The starting design was a nanobody (VHH) modelled against a largely helical C_GCAxxG_C_C family protein from an Oscillospiraceae bacterium, with all three CDRs touching the target.

Target sequence: MNRCEKAVKNHEKGYNCAQAVACVFADKLGYSDDELFRLTEAFGGGMGGTQGVCGAVSAMVVVVGGINSYGLDKLPETNKKVSYGFARDLMEKFQNRIGTILCSDIKSKKLCSCDRCIEEAVKILEEFIGEE

Starting nanobody: DVQLVESGGGLVQAGGSLGLSCAASGTISSLNLMGWYRQAPGKQREMVATSLVSGMTYYADSAKGRFTISRDNAKNTVYLQMNSLKPEDTAVYYCNYVDFSGGRSVDEYWGQGTQVTVSS

Folding the sequences together gives this model.
């Protein structure tokens, strides 16, 4: 089962969009599925249910940061500017493909299903890590 | 372990161009950054450009529009094409390899450095 199929299946089981996207990259981050599930839970509903940034987009940002961060042990050395640049580029790709990064816009303009948002975020992340 | 072999440095006049390359060998991870840093005399080492294994790139502001990073994953080699060189680009240029495939651990490797000197 590929990452898109697994993410959509997990969403059907009750994962929210952020959990569904993030958890299928657990192996790249060195976290368990449960750790990512718990950490990303409140990004649902456009960040705490406020209909802000889409949970699928928030998960892309989490995954980018988790992959690219040098961690605490390297301070003051940091990869944060690279992480910001990559996250911005991926958010822009999502914006271009879906039409928005906002949960409120997706719902009010009926731009896509939650499953489509999940699938697109997973595809963008797979392009990012070179595993299309 | 990863070993990095840099080449391409030298003396060039202002406005000129220079190409750097860096070949990585050893235990090559499936998810890595390869890129270039530089250190001018009396200054801290600074990032110039970096490329993820997927080909996604990031450039420092000083490099945008003048420098191009590329990579050949079959050869595990990263390239930096430097155009419109200025005397302030004079520095030792270091290849950097960062291994992310261990999850939450990060292993960094550095080349020996290659001198780039831009004469006015």
């Amino acid at each position: 089962m590929n990452r898109c199929e697994k993410a959509v299946k997990n969403h059907e089981k009750g994962y929210n969009c952020a959990q569904a996207v993030a958890c299928v990259f657990a192996d790249k981050l060195g976290y368990s599925d449960d750790e990512l599930f718990r950490l990303t839970e409140a990004f649902g509903g456009g960040m705490g249910g406020t209909q802000g940034v889409c949970g699928a987009v928030s998960a892309m940002v989490v995954v980018v940061g988790g992959i690219n961060s040098y961690g605490l042990d390297k301070l003051p050395e940091t990869n944060k500017k690279v992480s910001y640049g990559f996250a911005r580029d991926l958010m822009e790709k999502f914006q271009n493909r879906i039409g928005t990064i906002l949960c409120s816009d997706i719902k009010s303009k009926k731009l896509c299903s939650c499953d489509r948002c999940i699938e697109e975020a997973v595809k963008i992340l797979e392009e990012f890590i070179g595993e299309e | 372990d990863v070993q990095l072999v840099e080449s391409g440095g030298g003396l060039v006049q202002a406005g000129g161009s220079l190409g750097l390359s860096c070949a990585a060998s050893g235990t090559i991870s499936s998810l890595n950054l390869m890129g270039w840093y530089r250190q001018a005399p009396g200054k801290q080492r600074e990032m110039v450009a970096t490329s993820l294994v997927s080909g996604m790139t990031y450039y420092a502001d000083s490099a945008k529009g003048r420098f191009t990073i590329s990579r050949d994953n079959a050869k595990n080699t990263v390239y930096l094409q430097m155009n419109s060189l200025k005397p302030e680009d004079t520095a030792v240029y270091y290849c950097n390899y960062v291994d992310f495939s261990g999850g939450r651990s990060v292993d960094e490797y550095w080349g020996q450095g290659t001198q780039v000197t831009v004469s006015s």

Numbering runs sequentially along each chain, without an antibody scheme. Binder L31, L33, L52 and M56 covered a hydrophobic patch formed by target I67, F86, L90, F128 and I129, while binder T50 and Y58 rested against target V82. CDR3 gathered V98, F100 and V106 around target Y70 and extended R104 to target Y31.

All structures and binding effects here are computed and would need confirming by experiment. Each trial was compared with the parent, meaning the best design up to that point.

## Trial 1: L31→K/E108→K

Binder L31 lay against target I67 and I129, and binder E108 sat near the like charge of target E77. The double lysine came out far behind in the prediction, with no reliable binding pose. Reversing the charge at 108 looks reasonable, but putting lysine against hydrophobic residues at 31 may have outweighed any benefit.

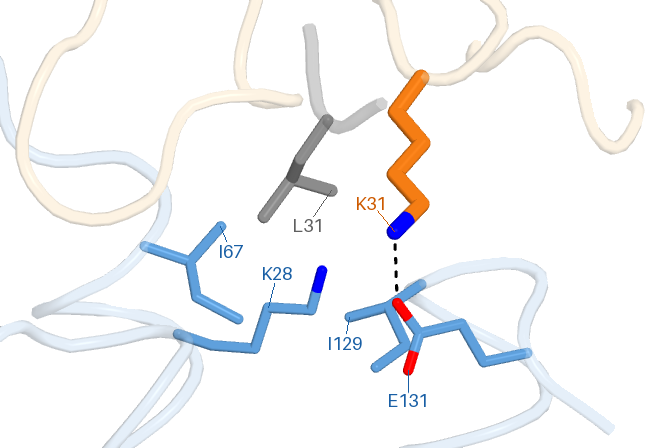
L31→K near target K28, I67, I129 and E131, with the old side chain gray, the new one orange and target residues blue. Only one of the repeated predictions is pictured each time, with dashes for its possible hydrogen bonds; only those that persist from model to model count as bonds in the text.

## Trial 2: L52→F/G103→P/D107→Y

Binder L52 touched target F86 and F128, binder G103 grazed target K28, L29 and G30, and binder D107 had no consistent partner. The combination was predicted to improve binding and became the parent.

F52 kept both aromatic partners, P103 settled against target G30, and Y107 stayed free. Binder M47 reached target V82, although contacts elsewhere were lost, including binder L31 with target I67. Fuller aromatic packing and a stiffer CDR3 are both plausible explanations.

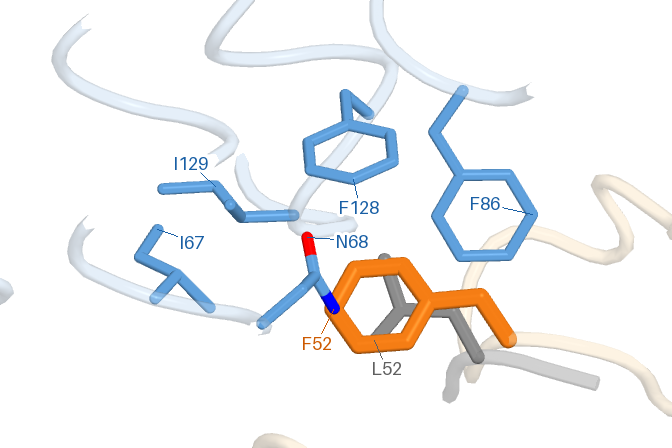
L52→F among target I67, N68, F86, F128 and I129.

## Trial 3: L31→Y/L33→R/E108→D

Binder L31 and L33 contacted target I129 and F86, respectively, while binder E108 skimmed target Y70. This variant was predicted to bind much worse and could not be placed with confidence. A charged arginine beside target F86 is one suspect, and the added bulk at 31 another.

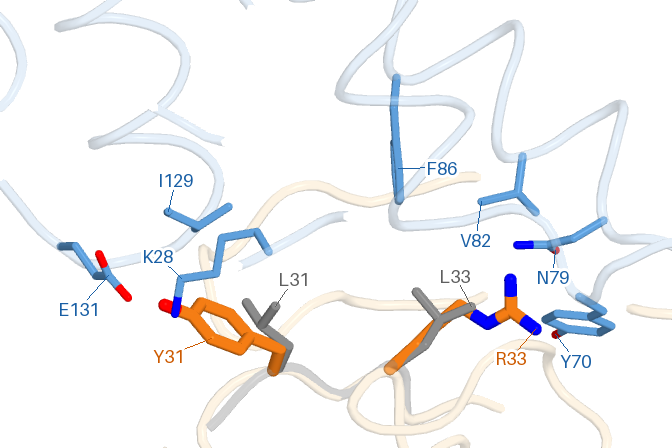
L33→R and L31→Y laid onto the parent's pose, with target residues including F86 and I129.

## Trial 4: L31→A/L33→I/F100→L

The same leucines changed along with binder F100, which lay across target I67, N68 and Y70. The prediction put the variant far behind, and its pose was uncertain. All three replacements were hydrophobic, suggesting that size and shape mattered too.

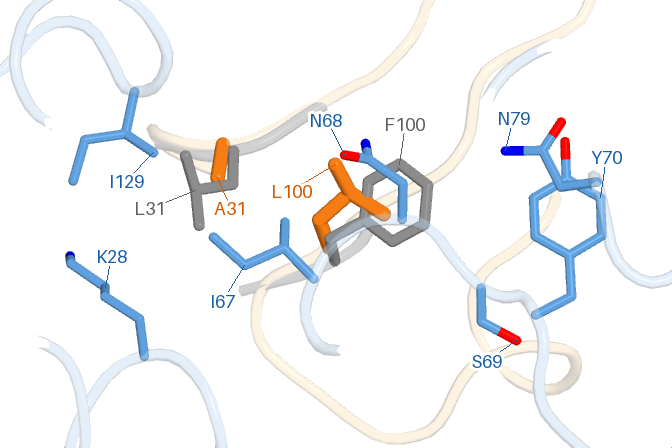
F100→L and L31→A laid onto the parent's pose, near target I67, N68, Y70 and I129.

## Trial 5: L33→I/R104→H

Binder L33 touched target F86, while binder R104 leaned on target Y31 and hydrogen-bonded to the target G30 backbone. The pair was predicted to impair binding severely, and no dependable pose emerged. Histidine may have been too short for that bond, or isoleucine's branching may have fitted poorly.

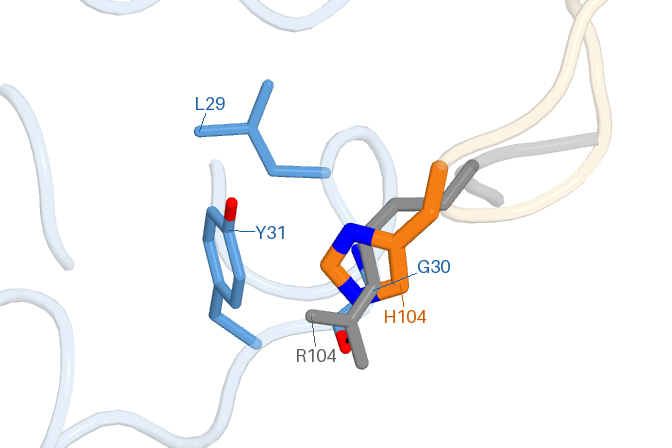
R104→H beside target L29, G30 and Y31.

## Trial 6: N96→I/R104→L

Binder N96 only brushed target Y70, whereas binder R104 held target G30 and Y31. These edits came out far behind in the prediction, leaving the pose unresolved. Leucine's side chain cannot donate arginine's hydrogen bond, a likely cost, though I96 could also have disturbed the base of CDR3.

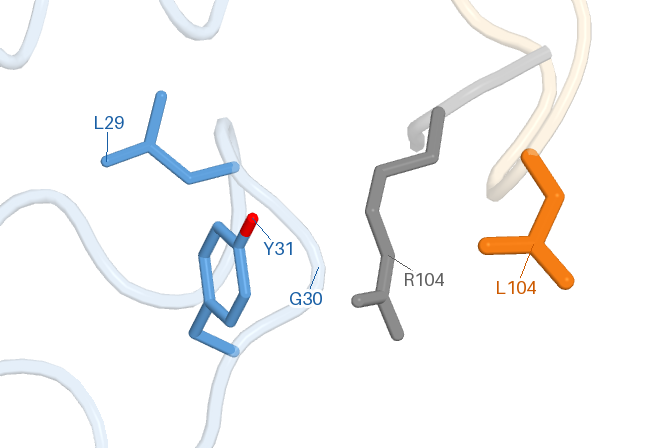
R104→L laid onto the parent's pose, beside target L29, G30 and Y31.

## Trial 7: F52→V/Y58→M

Binder F52 sat on target F86 and F128, and binder Y58 on target K81 and V82. Removing both rings was predicted to impair binding greatly.

V52 kept the same partners, while M58 shifted to target G85 and F86. New hydrogen bonds formed elsewhere, but several contacts disappeared, including binder V98 with target Y70. The smaller side chains probably filled the interface less well.

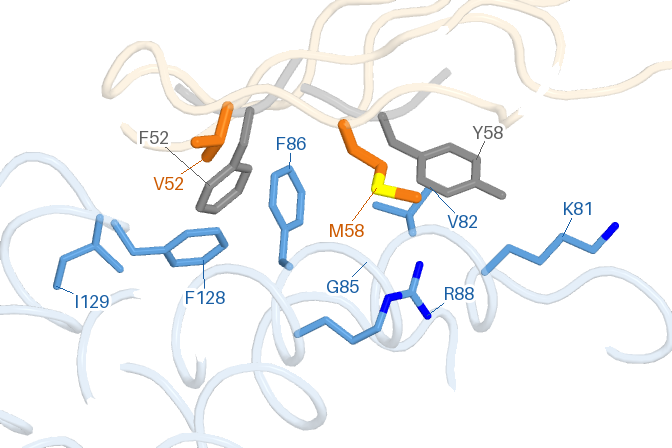
Y58→M and F52→V with target K81, V82, G85, F86 and F128.

## Trial 8: T50→V/M56→F

Binder T50 touched target V82, and binder M56 spanned target F86, D89, L90 and F128. The pair came out ahead in the prediction and was carried forward.

Both positions kept their partners, and F56 also reached target K93. Binder Y58 regained target G85 as binder M47 left target V82. Valine swaps a hydroxyl for a methyl beside a nonpolar partner, and phenylalanine offers a broader surface, so either could have helped.

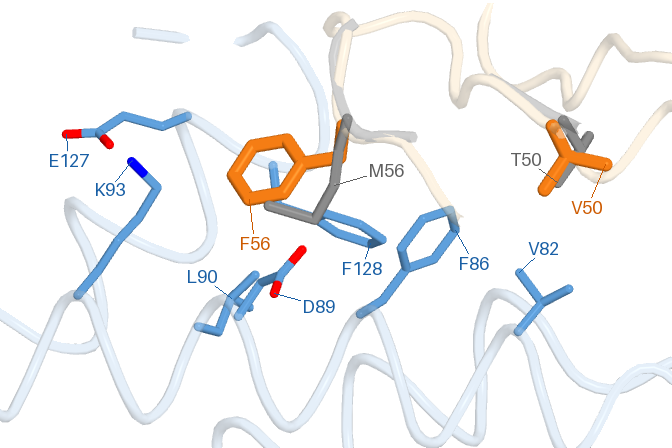
M56→F and T50→V with target V82, F86, D89, L90, K93 and F128.

## Trial 9: F56→R/Y58→W

Binder F56 covered the patch around target F86 and F128, and binder Y58 lay along target K81, V82 and G85. The variant was predicted to bind far worse and had no trustworthy pose. Despite nearby target D89, arginine probably suited this mostly nonpolar site poorly, and tryptophan may have crowded the helix.

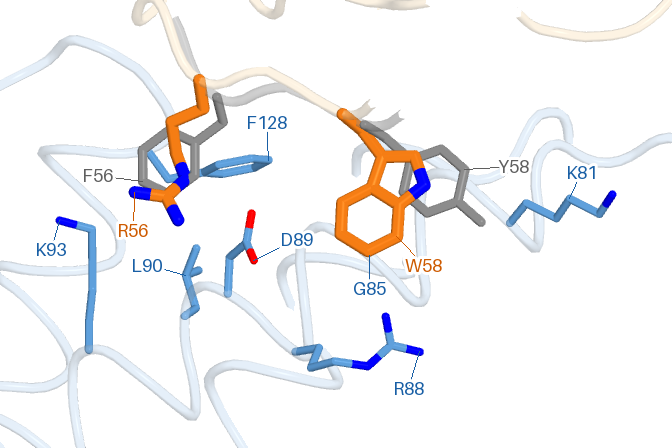
F56→R and Y58→W near target K81, G85, D89, L90 and F128.

## Trial 10: L31→W/S54→R

Binder L31 touched target I129, while binder S54 nestled against target F128 and hydrogen-bonded to its backbone. Enlarging both was predicted to impair binding sharply. No convincing pose remained, so crowding near the target's C-terminus is only a guess.

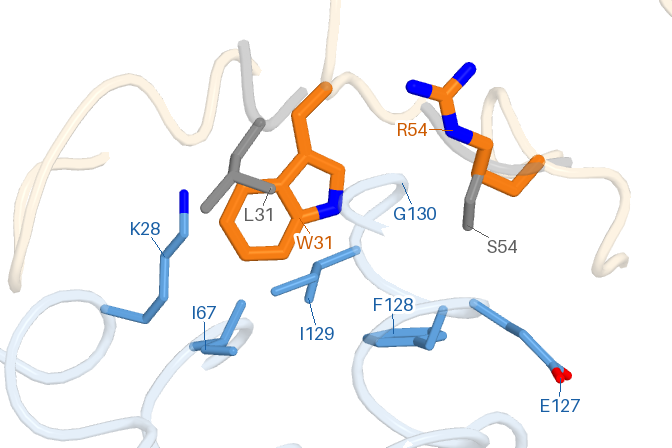
L31→W and S54→R near target I67, E127, F128 and I129.

## Trial 11: S29→G/G102→R

Neither binder S29 nor G102 made lasting contact with the target. The variant was predicted to bind better and became the parent.

The new residues had no stable partners either. However, binder P103 added contacts with target K28 and L29, and binder E108 formed a salt bridge with target K74. An indirect change in loop shape could account for this.

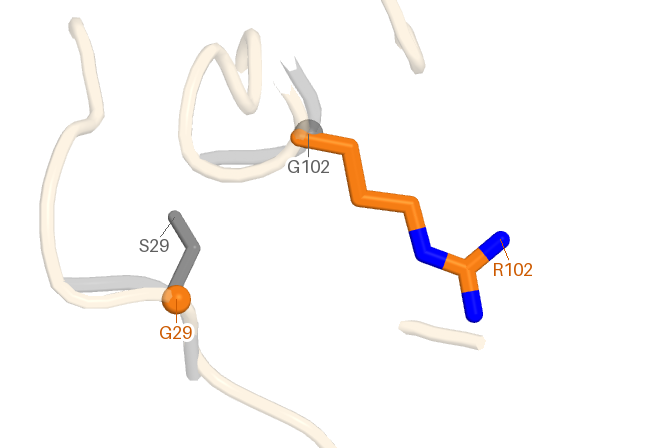
S29→G and G102→R, with no target residue close enough to draw.

## Trial 12: P103→V/R104→T

Binder P103 rested on target K28, L29 and G30, and binder R104 engaged target G30 and Y31. The edits came out behind in the prediction. V103 retained only target G30, and T104 lost steady contact altogether, which suggests a looser hold on this target loop.

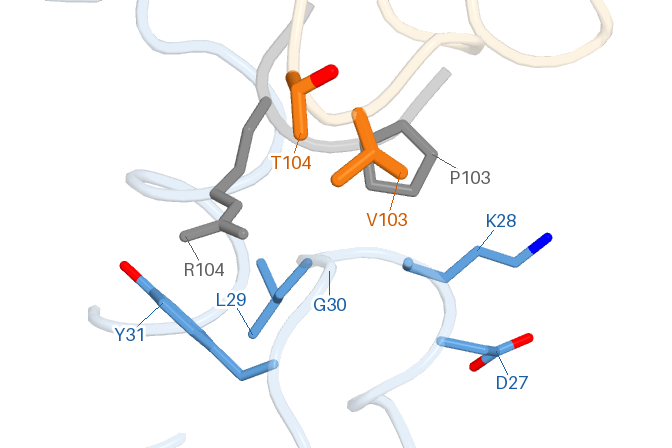
P103→V and R104→T beside target D27 through Y31.

## Trial 13: F56→L/V106→T

Binder F56 contacted target F86, D89, L90, K93 and F128, and binder V106 touched target Y70. This design was predicted to bind much worse. L56 no longer reached target L90 or K93, while T106 stayed on target Y70. Reduced coverage and a hydroxyl in a nonpolar contact may both have contributed.

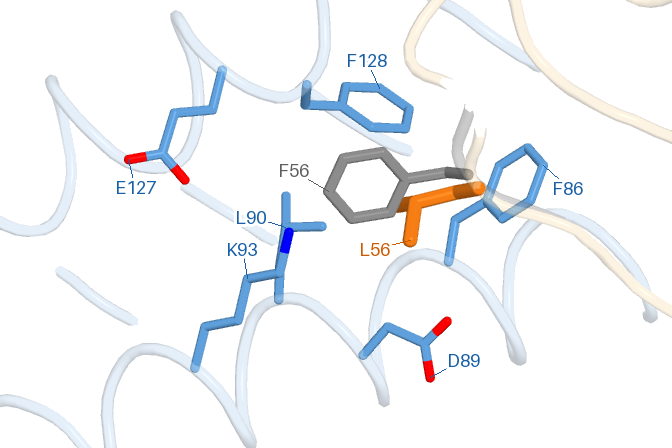
F56→L among target F86, D89, L90, K93 and F128.

## Trial 14: Y58→D/F100→S/P103→Y

Binder Y58, F100 and P103 occupied separate patches, around target V82, Y70 and L29 respectively. Changing all three put the variant far behind in the prediction.

D58 scarcely met its helix, S100 bonded to the target I67 backbone but lost target N68 and Y70, and Y103 kept only target G30. The new bond and added contacts in CDR2 apparently could not replace the lost packing.

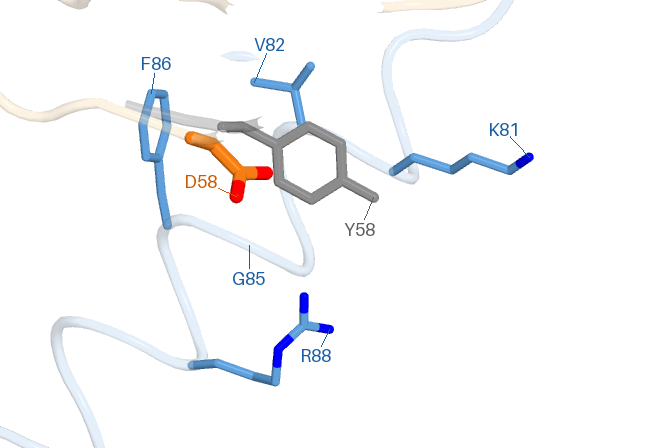
Y58→D beside target K81, V82, G85, F86 and R88.

## Trial 15: F100→Q/V106→R

Binder F100 and V106 both pressed on target Y70, with F100 also touching target I67 and N68. The edits were predicted to impair binding heavily.

Q100 hydrogen-bonded to target N68, but both it and binder V98 lost target Y70. R106 kept that contact while meeting the like charge of target K74. A disrupted hydrophobic cluster and repulsion are the likely costs.

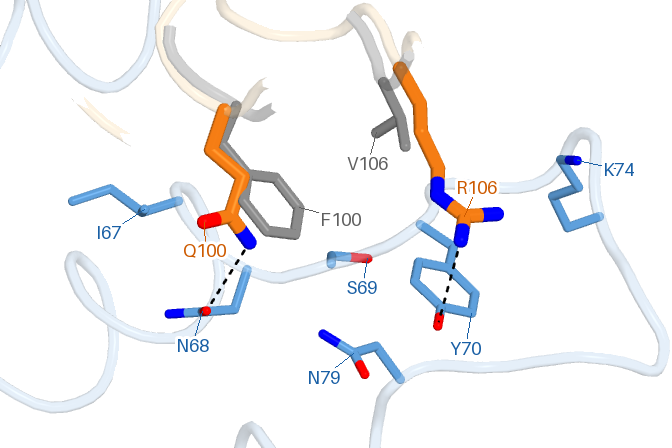
F100→Q and V106→R near target I67, N68, Y70 and K74.

## Trial 16: S54→L/F56→I

Binder S54 bonded to the target F128 backbone, and binder F56 covered the neighbouring patch. The variant was predicted to bind far worse, with no well-defined pose. Losing the serine hydroxyl, the aromatic ring or both could explain it.

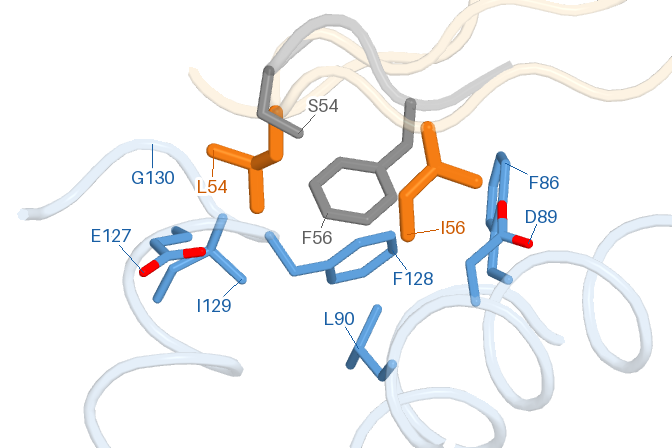
F56→I and S54→L laid onto the parent's pose, near target F86, L90, F128 and I129.

## Trial 17: G29→A/V50→T/Y107→D

Binder V50 touched target V82, while binder G29 and Y107 had no regular partners. The set came out behind in the prediction, so the parent stayed.

T50 still met target V82, now joined by binder M47, and A29 and D107 remained free. Added polarity at 50 might matter, but the contacts do not explain the result.

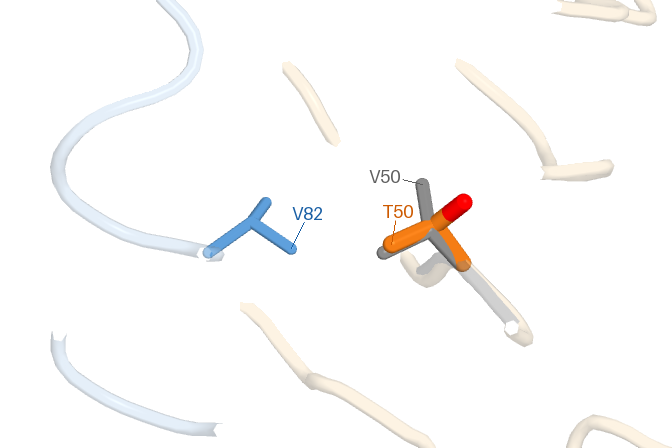
V50→T beside target V82.

## The resulting design

The best design came from trial 11, carrying S29→G/T50→V/L52→F/M56→F/G102→R/G103→P/D107→Y. It was predicted to bind far better than the start, with a confidently modelled interface.

Final nanobody: DVQLVESGGGLVQAGGSLGLSCAASGTIGSLNLMGWYRQAPGKQREMVAVSFVSGFTYYADSAKGRFTISRDNAKNTVYLQMNSLKPEDTAVYYCNYVDFSRPRSVYEYWGQGTQVTVSS

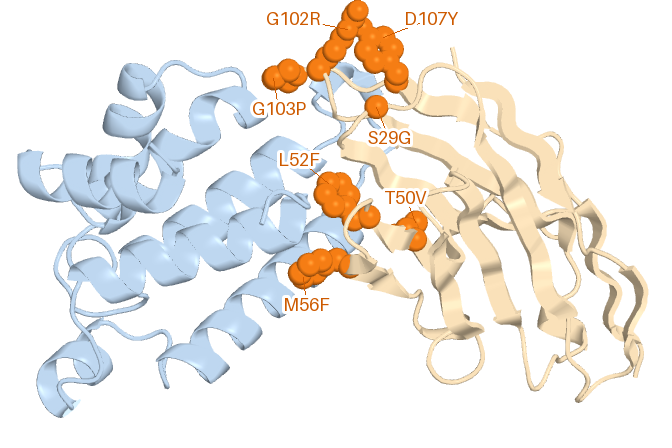
The final complex, with the target pale blue, the binder pale orange and side chains that differ from the start as orange spheres.

Every trial combined edits, so preferences at single positions remain inferences. The predictions favored phenylalanine at binder 52 and 56 over target F86 and F128, flanked by binder L31 and L33 and a small hydrogen-bond donor, S54. Binder V50 and Y58 suited the surface around target V82.

In CDR3, they favored hydrophobic V98, F100 and V106 around target Y70, a rigid P103 and a long hydrogen-bonding R104 against target K28 through Y31, and an acidic E108 near target K74.

The predictions argued against shrinking the binder's aromatics at 52, 56, 58 and 100, reshaping its CDR1 leucines, enlarging S54, shortening R104 or putting charge into the hydrophobic contacts. Variants that gained hydrogen bonds while giving up aromatic packing still came out far behind in the prediction.